Edits to a minibinder against a Fusarium phasin domain-containing protein

The binder covers a mostly helical, largely nonpolar surface of a phasin domain-containing protein from Fusarium. Alanine, methionine and aromatic side chains make up much of this surface, with charged residues and a loop along its edges. All structures and outcomes here are computed, so any statement about binding is a prediction and not a measurement.

Target sequence: MASSNKSNRAASTARDFNNTLSSIPAFEAMRFTANYARIAQAELQNCVYQELMVAVKEAANLLPDTFDEWPAEAEEINTRMEEKLKDFDKLAGGFKKFVENARVAAKSQR

Starting binder, 80 residues: MSKIAKIFYKFFLFAFFFDDDDIEKAAKYFLERLEEEGIEEPTPETIARFVNEYLEKNGIELDEDDLKGLYEIFYYIFVN

Folding the sequences together gives this model.
Amino acid sequence: MASSNKSNRAASTARDFNNTLSSIPAFEAMRFTANYARIAQAELQNCVYQELMVAVKEAANLLPDTFDEWPAEAEEINTRMEEKLKDFDKLAGGFKKFVENARVAAKSQR
Amino acid sequence: MSKIAKIFYKFFLFAFFFDDDDIEKAAKYFLERLEEEGIEEPTPETIARFVNEYLEKNGIELDEDDLKGLYEIFYYIFVN
Repeated sequence: MASSNKSNRAASTARDFNNTLSSIPAFEAMRFTANYARIAQAELQNCVYQELMVAVKEAANLLPDTFDEWPAEAEEINTRMEEKLKDFDKLAGGFKKFVENARVAAKSQR
Repeated sequence: MSKIAKIFYKFFLFAFFFDDDDIEKAAKYFLERLEEEGIEEPTPETIARFVNEYLEKNGIELDEDDLKGLYEIFYYIFVN
């Protein structure tokens, strides 16, 4: 038996879990991102997947630390990837959702 | 202040290592470890330590840039 019995495991765990769940968009976005990345890696031609990784990395470097200021260059990168993914219909929709999840999370963090 | 979008884009670069079950398991692991050590206000060092523990237990190797990204996203989730 762990000495942490004093932690009131049920009560403490429930409170911590509720606090984590109060940031539900962040958890949902993280879970969706992992699922999508696995599907994209498995289903895209390797050259398209590598282009996706480069695009995401470049957009990440452009994204601001502040709320609401997405540079036009980052939006152009997102739009180009959405266009390239159109032939892989589910994957284009998934990429759009990834972008939207990130945007929503950024807006909710003022 | 709000770097969350940048953090999610960085996470995308290595997210294929995890599925949605892994994310929930990692979060529960962190909560249990915080309780076991009696930590109420984890530091960045605490988050990094637990991330490393989780990755070792699951046989996941990430390069230094990806590790840093993972430290940032979990720190954001558990401290913010």

In the starting model, binder helix 1 lies against target residues in the stretches A26 to Q41, L52 to L63 and F98 to Q109. Binder helices 2 and 4 gather around target F27 and M30, and the binder's N-terminus meets the target loop at D65. Each candidate is made from the current lead, initially the starting design, and compared with it. Edits always refer to binder positions.

The first candidate carries K10->Y in helix 1, where the lysine only grazes target A60. It scores below the starting design and is dropped. The tyrosine variant cannot be placed reliably on the target, and the lysine's marginal contact does not explain why.

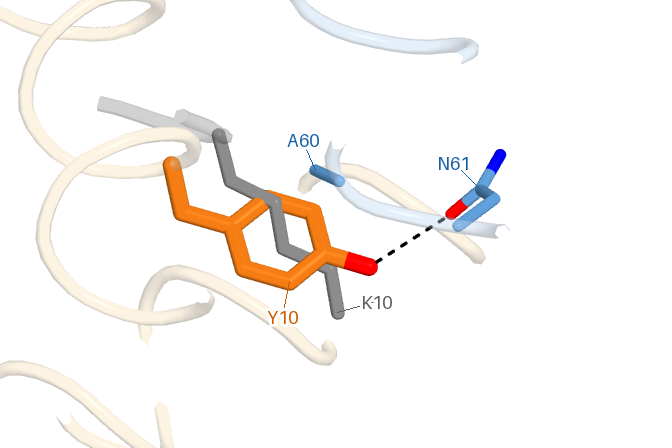
Binder edit K10->Y near target A60 and N61, with the old side chain in gray, the new one in orange and target residues in blue. Here and below, any dashes link polar atoms that lie close in one sampled model; the description keeps to bonds found in a majority of the models.

I7->L changes a helix 1 residue that has no consistent contact with the target. The modelled interface improves, and this candidate becomes the current lead. The leucine makes no consistent contact either, while binder M1 loses a backbone hydrogen bond to target D65 and binder A15 leaves target A34. The contacts do not account for the gain, though leucine generally suits a helix better than the beta-branched isoleucine.

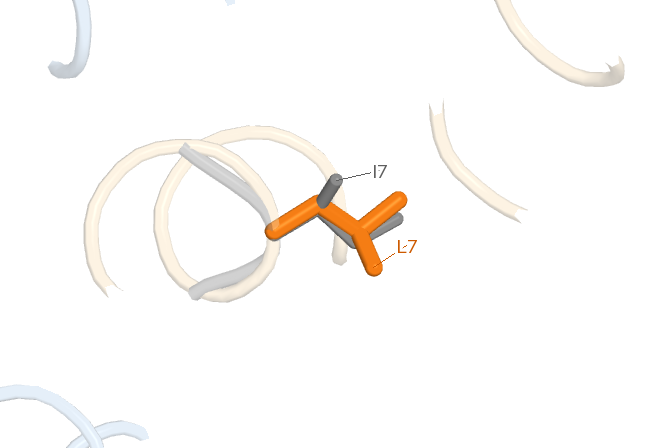
Binder edit I7->L, with no target residue close enough to be drawn.

F16->P replaces a phenylalanine at the end of helix 1 that rests against target Q41. The candidate scores far below the current lead, and its position on the target becomes uncertain. Proline both removes the aromatic ring and constrains the backbone, and either change could contribute.

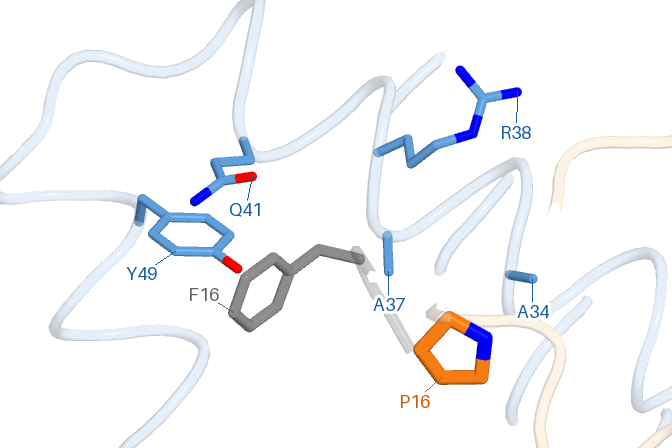
Binder edit F16->P, overlaid on the earlier design's pose, near target A34, A37, R38, Q41 and Y49.

F16->N exchanges the same ring, beside target Q41, for a small polar amide. The modelled interface deteriorates sharply, again without a dependable pose. Since asparagine lacks proline's backbone constraint, the simplest inference covering both variants is that this position needs the phenylalanine's nonpolar bulk.

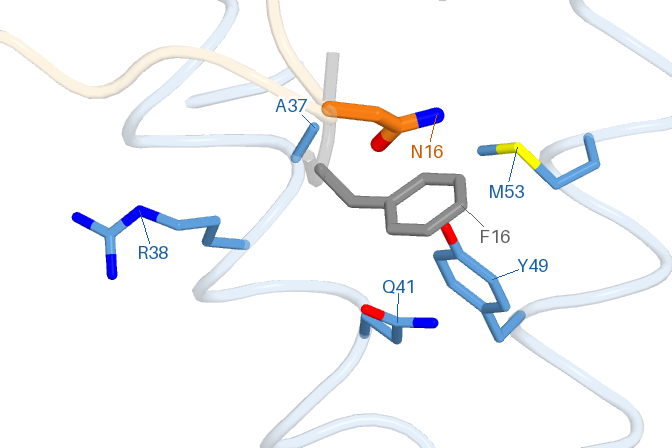
Binder edit F16->N, overlaid on the earlier design's pose, near target A37, R38, Q41, Y49 and M53.

In helix 4, I77->Y alters a residue that sits against target A26 and F27. This candidate scores well below the current lead. The tyrosine keeps F27 but reaches target L21 in place of A26, and binder S2 shifts from target Q109 to F67. The longer, polar-tipped ring may fit this nonpolar patch poorly and disturb how the binder sits.

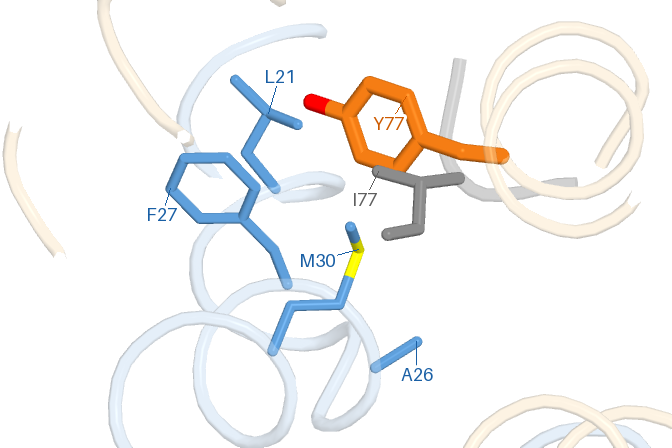
Binder edit I77->Y beside target L21, A26, F27 and M30.

S2->M lies in the N-terminal loop, where the serine touches target A106 and Q109. It scores above the current lead and is carried forward. The methionine only brushes target P64 and D65, while binder F8 gains contact with target A102. A small resettling of helix 1 is therefore a more plausible cause than anything the methionine touches directly.

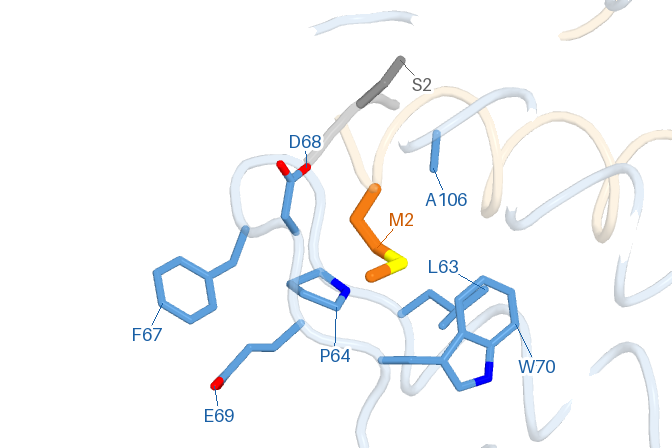
Binder edit S2->M near target L63, P64, F67, W70 and A106.

F8->L changes a helix 1 ring that lies among target A26, A29, M30, A102 and A105. The modelled interface improves, and the edit joins the current lead. Leucine retains A29, M30 and A102. Binder I4 now reaches target A26 and binder D19 forms a salt bridge with target R38, although binder F12 loses target A37. A smaller nonpolar side chain probably lets the helix settle more comfortably on this alanine-rich surface.

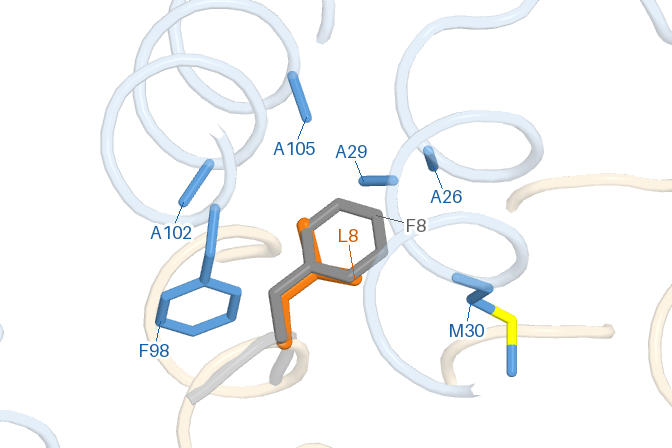
Binder edit F8->L among target A26, A29, M30, F98, A102 and A105.

A15->L enlarges a helix 1 residue whose methyl group meets target T33. The result scores far below the current lead. Leucine touches target T33, A34 and A37, and binder F16 picks up target Y49 and L52, but binder F12 and L13 both lose target M53, and binder I4 loses target A106. The added bulk appears to shift the helix at the expense of its existing packing.

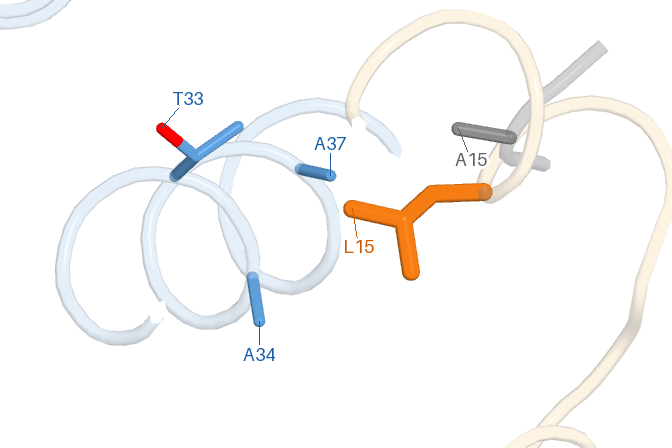
Binder edit A15->L against target T33, A34 and A37.

L8->W puts the largest aromatic side chain where leucine contacts target A29, M30 and A102. The modelled interface deteriorates markedly. Tryptophan also reaches target A26 and A105, as phenylalanine did, while binder I4 loses target A26 and its backbone hydrogen bond to target Q109. With leucine preferred to both rings, the site seems to have limited room, and touching more of the target does not mean fitting it better.

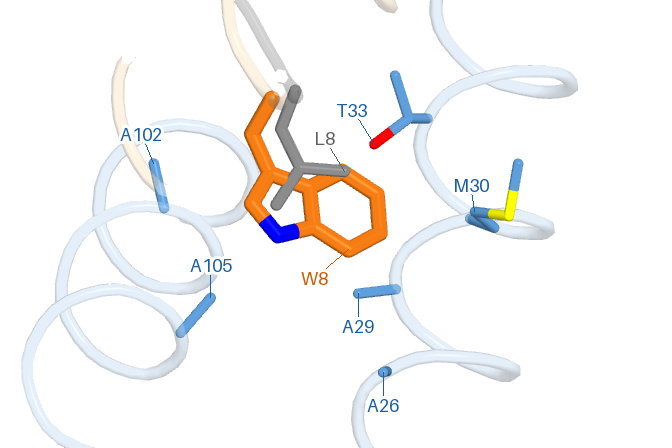
Binder edit L8->W among target A26, A29, M30, T33, A102 and A105.

F74->M changes a helix 4 residue that leans on target M30. The candidate scores below the current lead. Methionine keeps that contact, but the backbone hydrogen bond from binder F16 to target R38 disappears. A rigid ring may support the packing around M30 better than a flexible chain does.

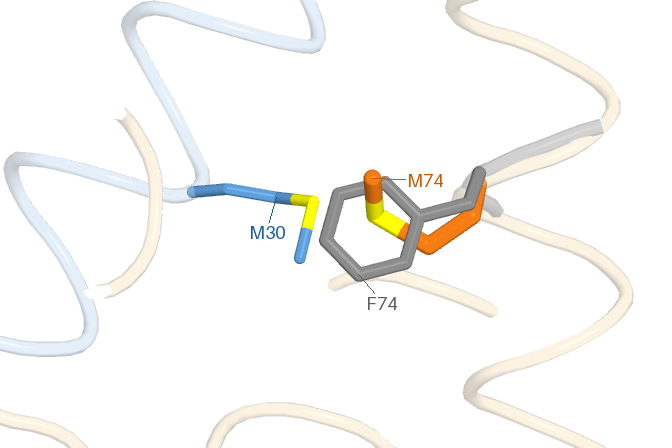
Binder edit F74->M next to target M30.

Also in helix 4, L70->F replaces a leucine in only marginal contact with target M30. The modelled interface deteriorates, and the leucine stays. The phenylalanine does make fuller contact with M30, so the contacts offer no clear explanation. Crowding of neighbouring binder side chains is one possibility.

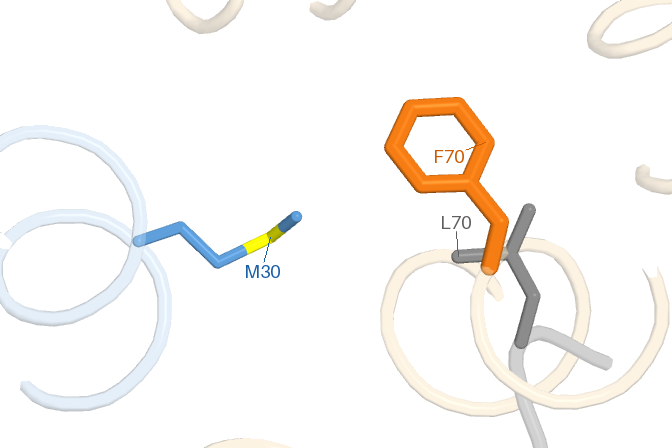
Binder edit L70->F next to target M30.

D19->T acts on the loop after helix 1, where the aspartate forms a salt bridge with target R38. The candidate scores about level with the current lead, which remains in place. Threonine still touches R38, without the charge pairing, and binder D20 gains contact with target R31. The salt bridge thus seems dispensable, perhaps because water competes for charges at the edge of an interface.

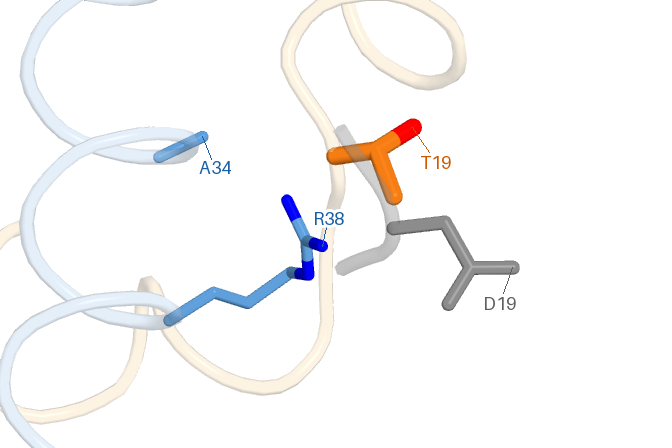
Binder edit D19->T near target A34 and R38.

The next candidate combines F18->H + I23->V. The backbone of binder loop residue F18 hydrogen-bonds to target R38, and I23 in helix 2 contacts target F27, M30 and R31. The pair scores far below the current lead. Histidine touches target A37 and R38 without that hydrogen bond, and the shorter valine no longer reaches R31. Binder F16 loses its backbone bond to R38 as well. Looser contact with both arginines may be responsible, but the effects of the two edits cannot be separated.

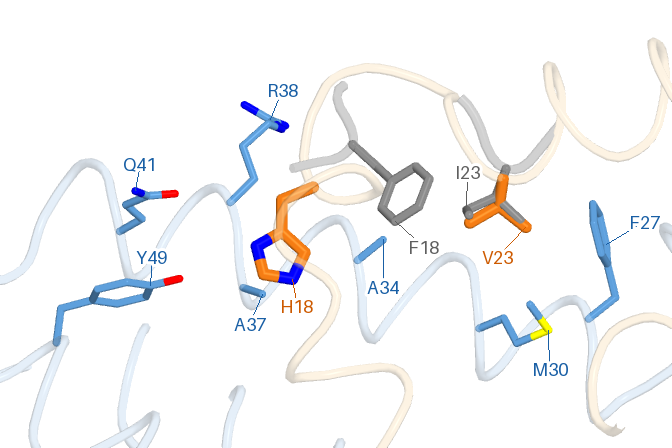
Binder edits F18->H + I23->V near target F27, M30, A34, A37, R38 and Q41.

A15->W returns to the helix 1 alanine that faces target T33. The modelled interface deteriorates by a wide margin. Tryptophan leaves T33, spreads over target A34, A37, R38 and Q41, and hydrogen-bonds to target Y49. Binder F16, meanwhile, loses both Q41 and its backbone bond to R38. Taken with the leucine result, this suggests that bulk at position 15 displaces neighbouring contacts that matter more than those it adds.

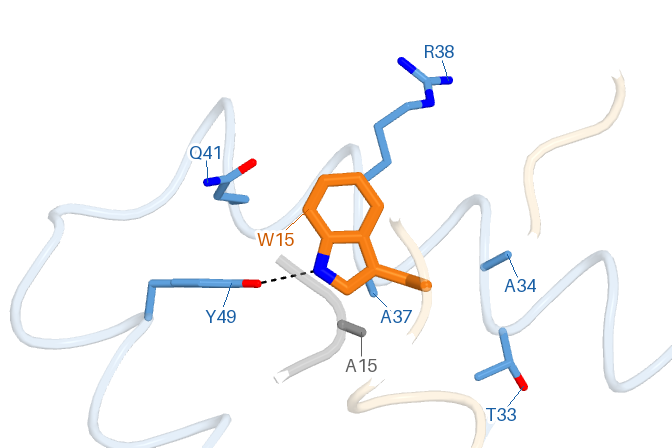
Binder edit A15->W near target T33, A34, A37, R38, Q41 and Y49.

I73->T + I77->L changes two helix 4 residues, the first touching target M30 and the second target I24, A26 and F27. This candidate scores far below the current lead. Threonine stays on M30, and leucine keeps A26 and F27 while trading I24 for M30. A hydroxyl in a nonpolar cluster and a differently branched side chain at position 77 are both plausible costs, and neither is tested alone.

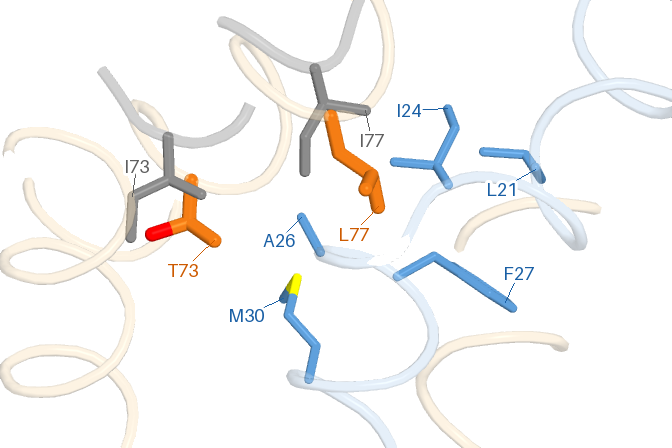
Binder edits I73->T + I77->L beside target L21, I24, A26, F27 and M30.

K3->S + G69->I pairs an edit in the N-terminal loop, where the lysine lies against target D65, T66 and F67, with one at a helix 4 glycine that has no regular target contact. The modelled interface improves, and both edits are kept. The serine hydrogen-bonds to the backbone of target P64, and its own backbone pairs with that of target D65. The isoleucine stays clear of the target, and binder E24 gains a salt bridge with target R31. Closer hydrogen bonding to the loop, a steadier helix once glycine is replaced, or both could explain the gain.

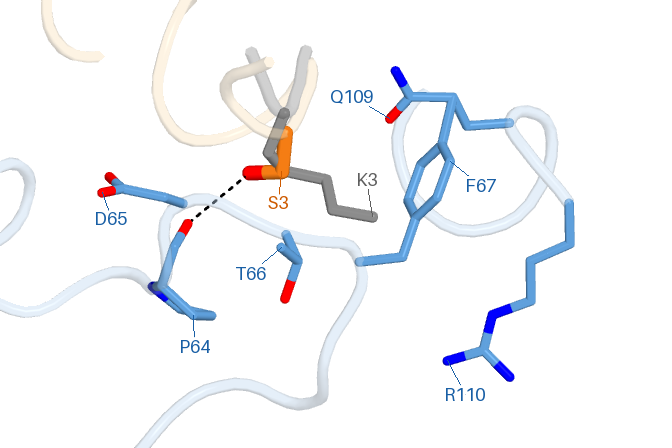
Binder edits K3->S + G69->I, with the view on position 3 near target P64, D65, T66, F67, Q109 and R110.

That candidate is the best design overall, carrying S2->M + K3->S + I7->L + F8->L + G69->I. It scores far above the starting design, and its interface is predicted with confidence.

Final binder sequence: MMSIAKLLYKFFLFAFFFDDDDIEKAAKYFLERLEEEGIEEPTPETIARFVNEYLEKNGIELDEDDLKILYEIFYYIFVN

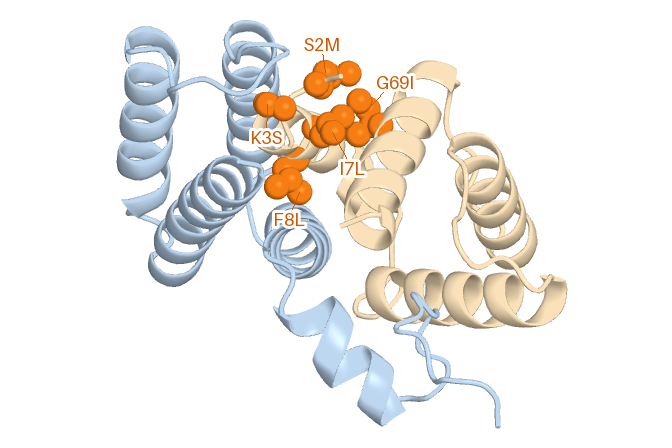
The whole final complex, with the target in pale blue, the binder in pale orange and the side chains that differ from the start as orange spheres.

For this target, the predictions favor a nonpolar helix 1 with side chains sized to the surface beneath them. Binder Y9 lies among target V56, L63, W70 and F98 and hydrogen-bonds to target N78, while binder F12 covers target T33, Y36, L52, M53, V56 and F98. Binder I4, F11 and L13 extend this face, though none of these positions was varied. Among those tested, position 8 does best with leucine rather than an aromatic ring, position 15 with a small alanine, and position 16 with phenylalanine.

Around target F27 and M30, the models favor retaining the nonpolar cluster of binder I23, I73, F74 and I77, with leucine at nearby position 70. The evidence for I23 and I73 comes only from paired edits. At the edges, the best design hydrogen-bonds to the target loop at L63 to D65 through binder S3 and K6, and to target R38 through the backbone of binder F16 and F18, whereas the charge at position 19 appears optional. The changes to avoid are added bulk at positions 8, 15 and 70, tyrosine at 10 or 77, and loss of the ring at 16 or 74.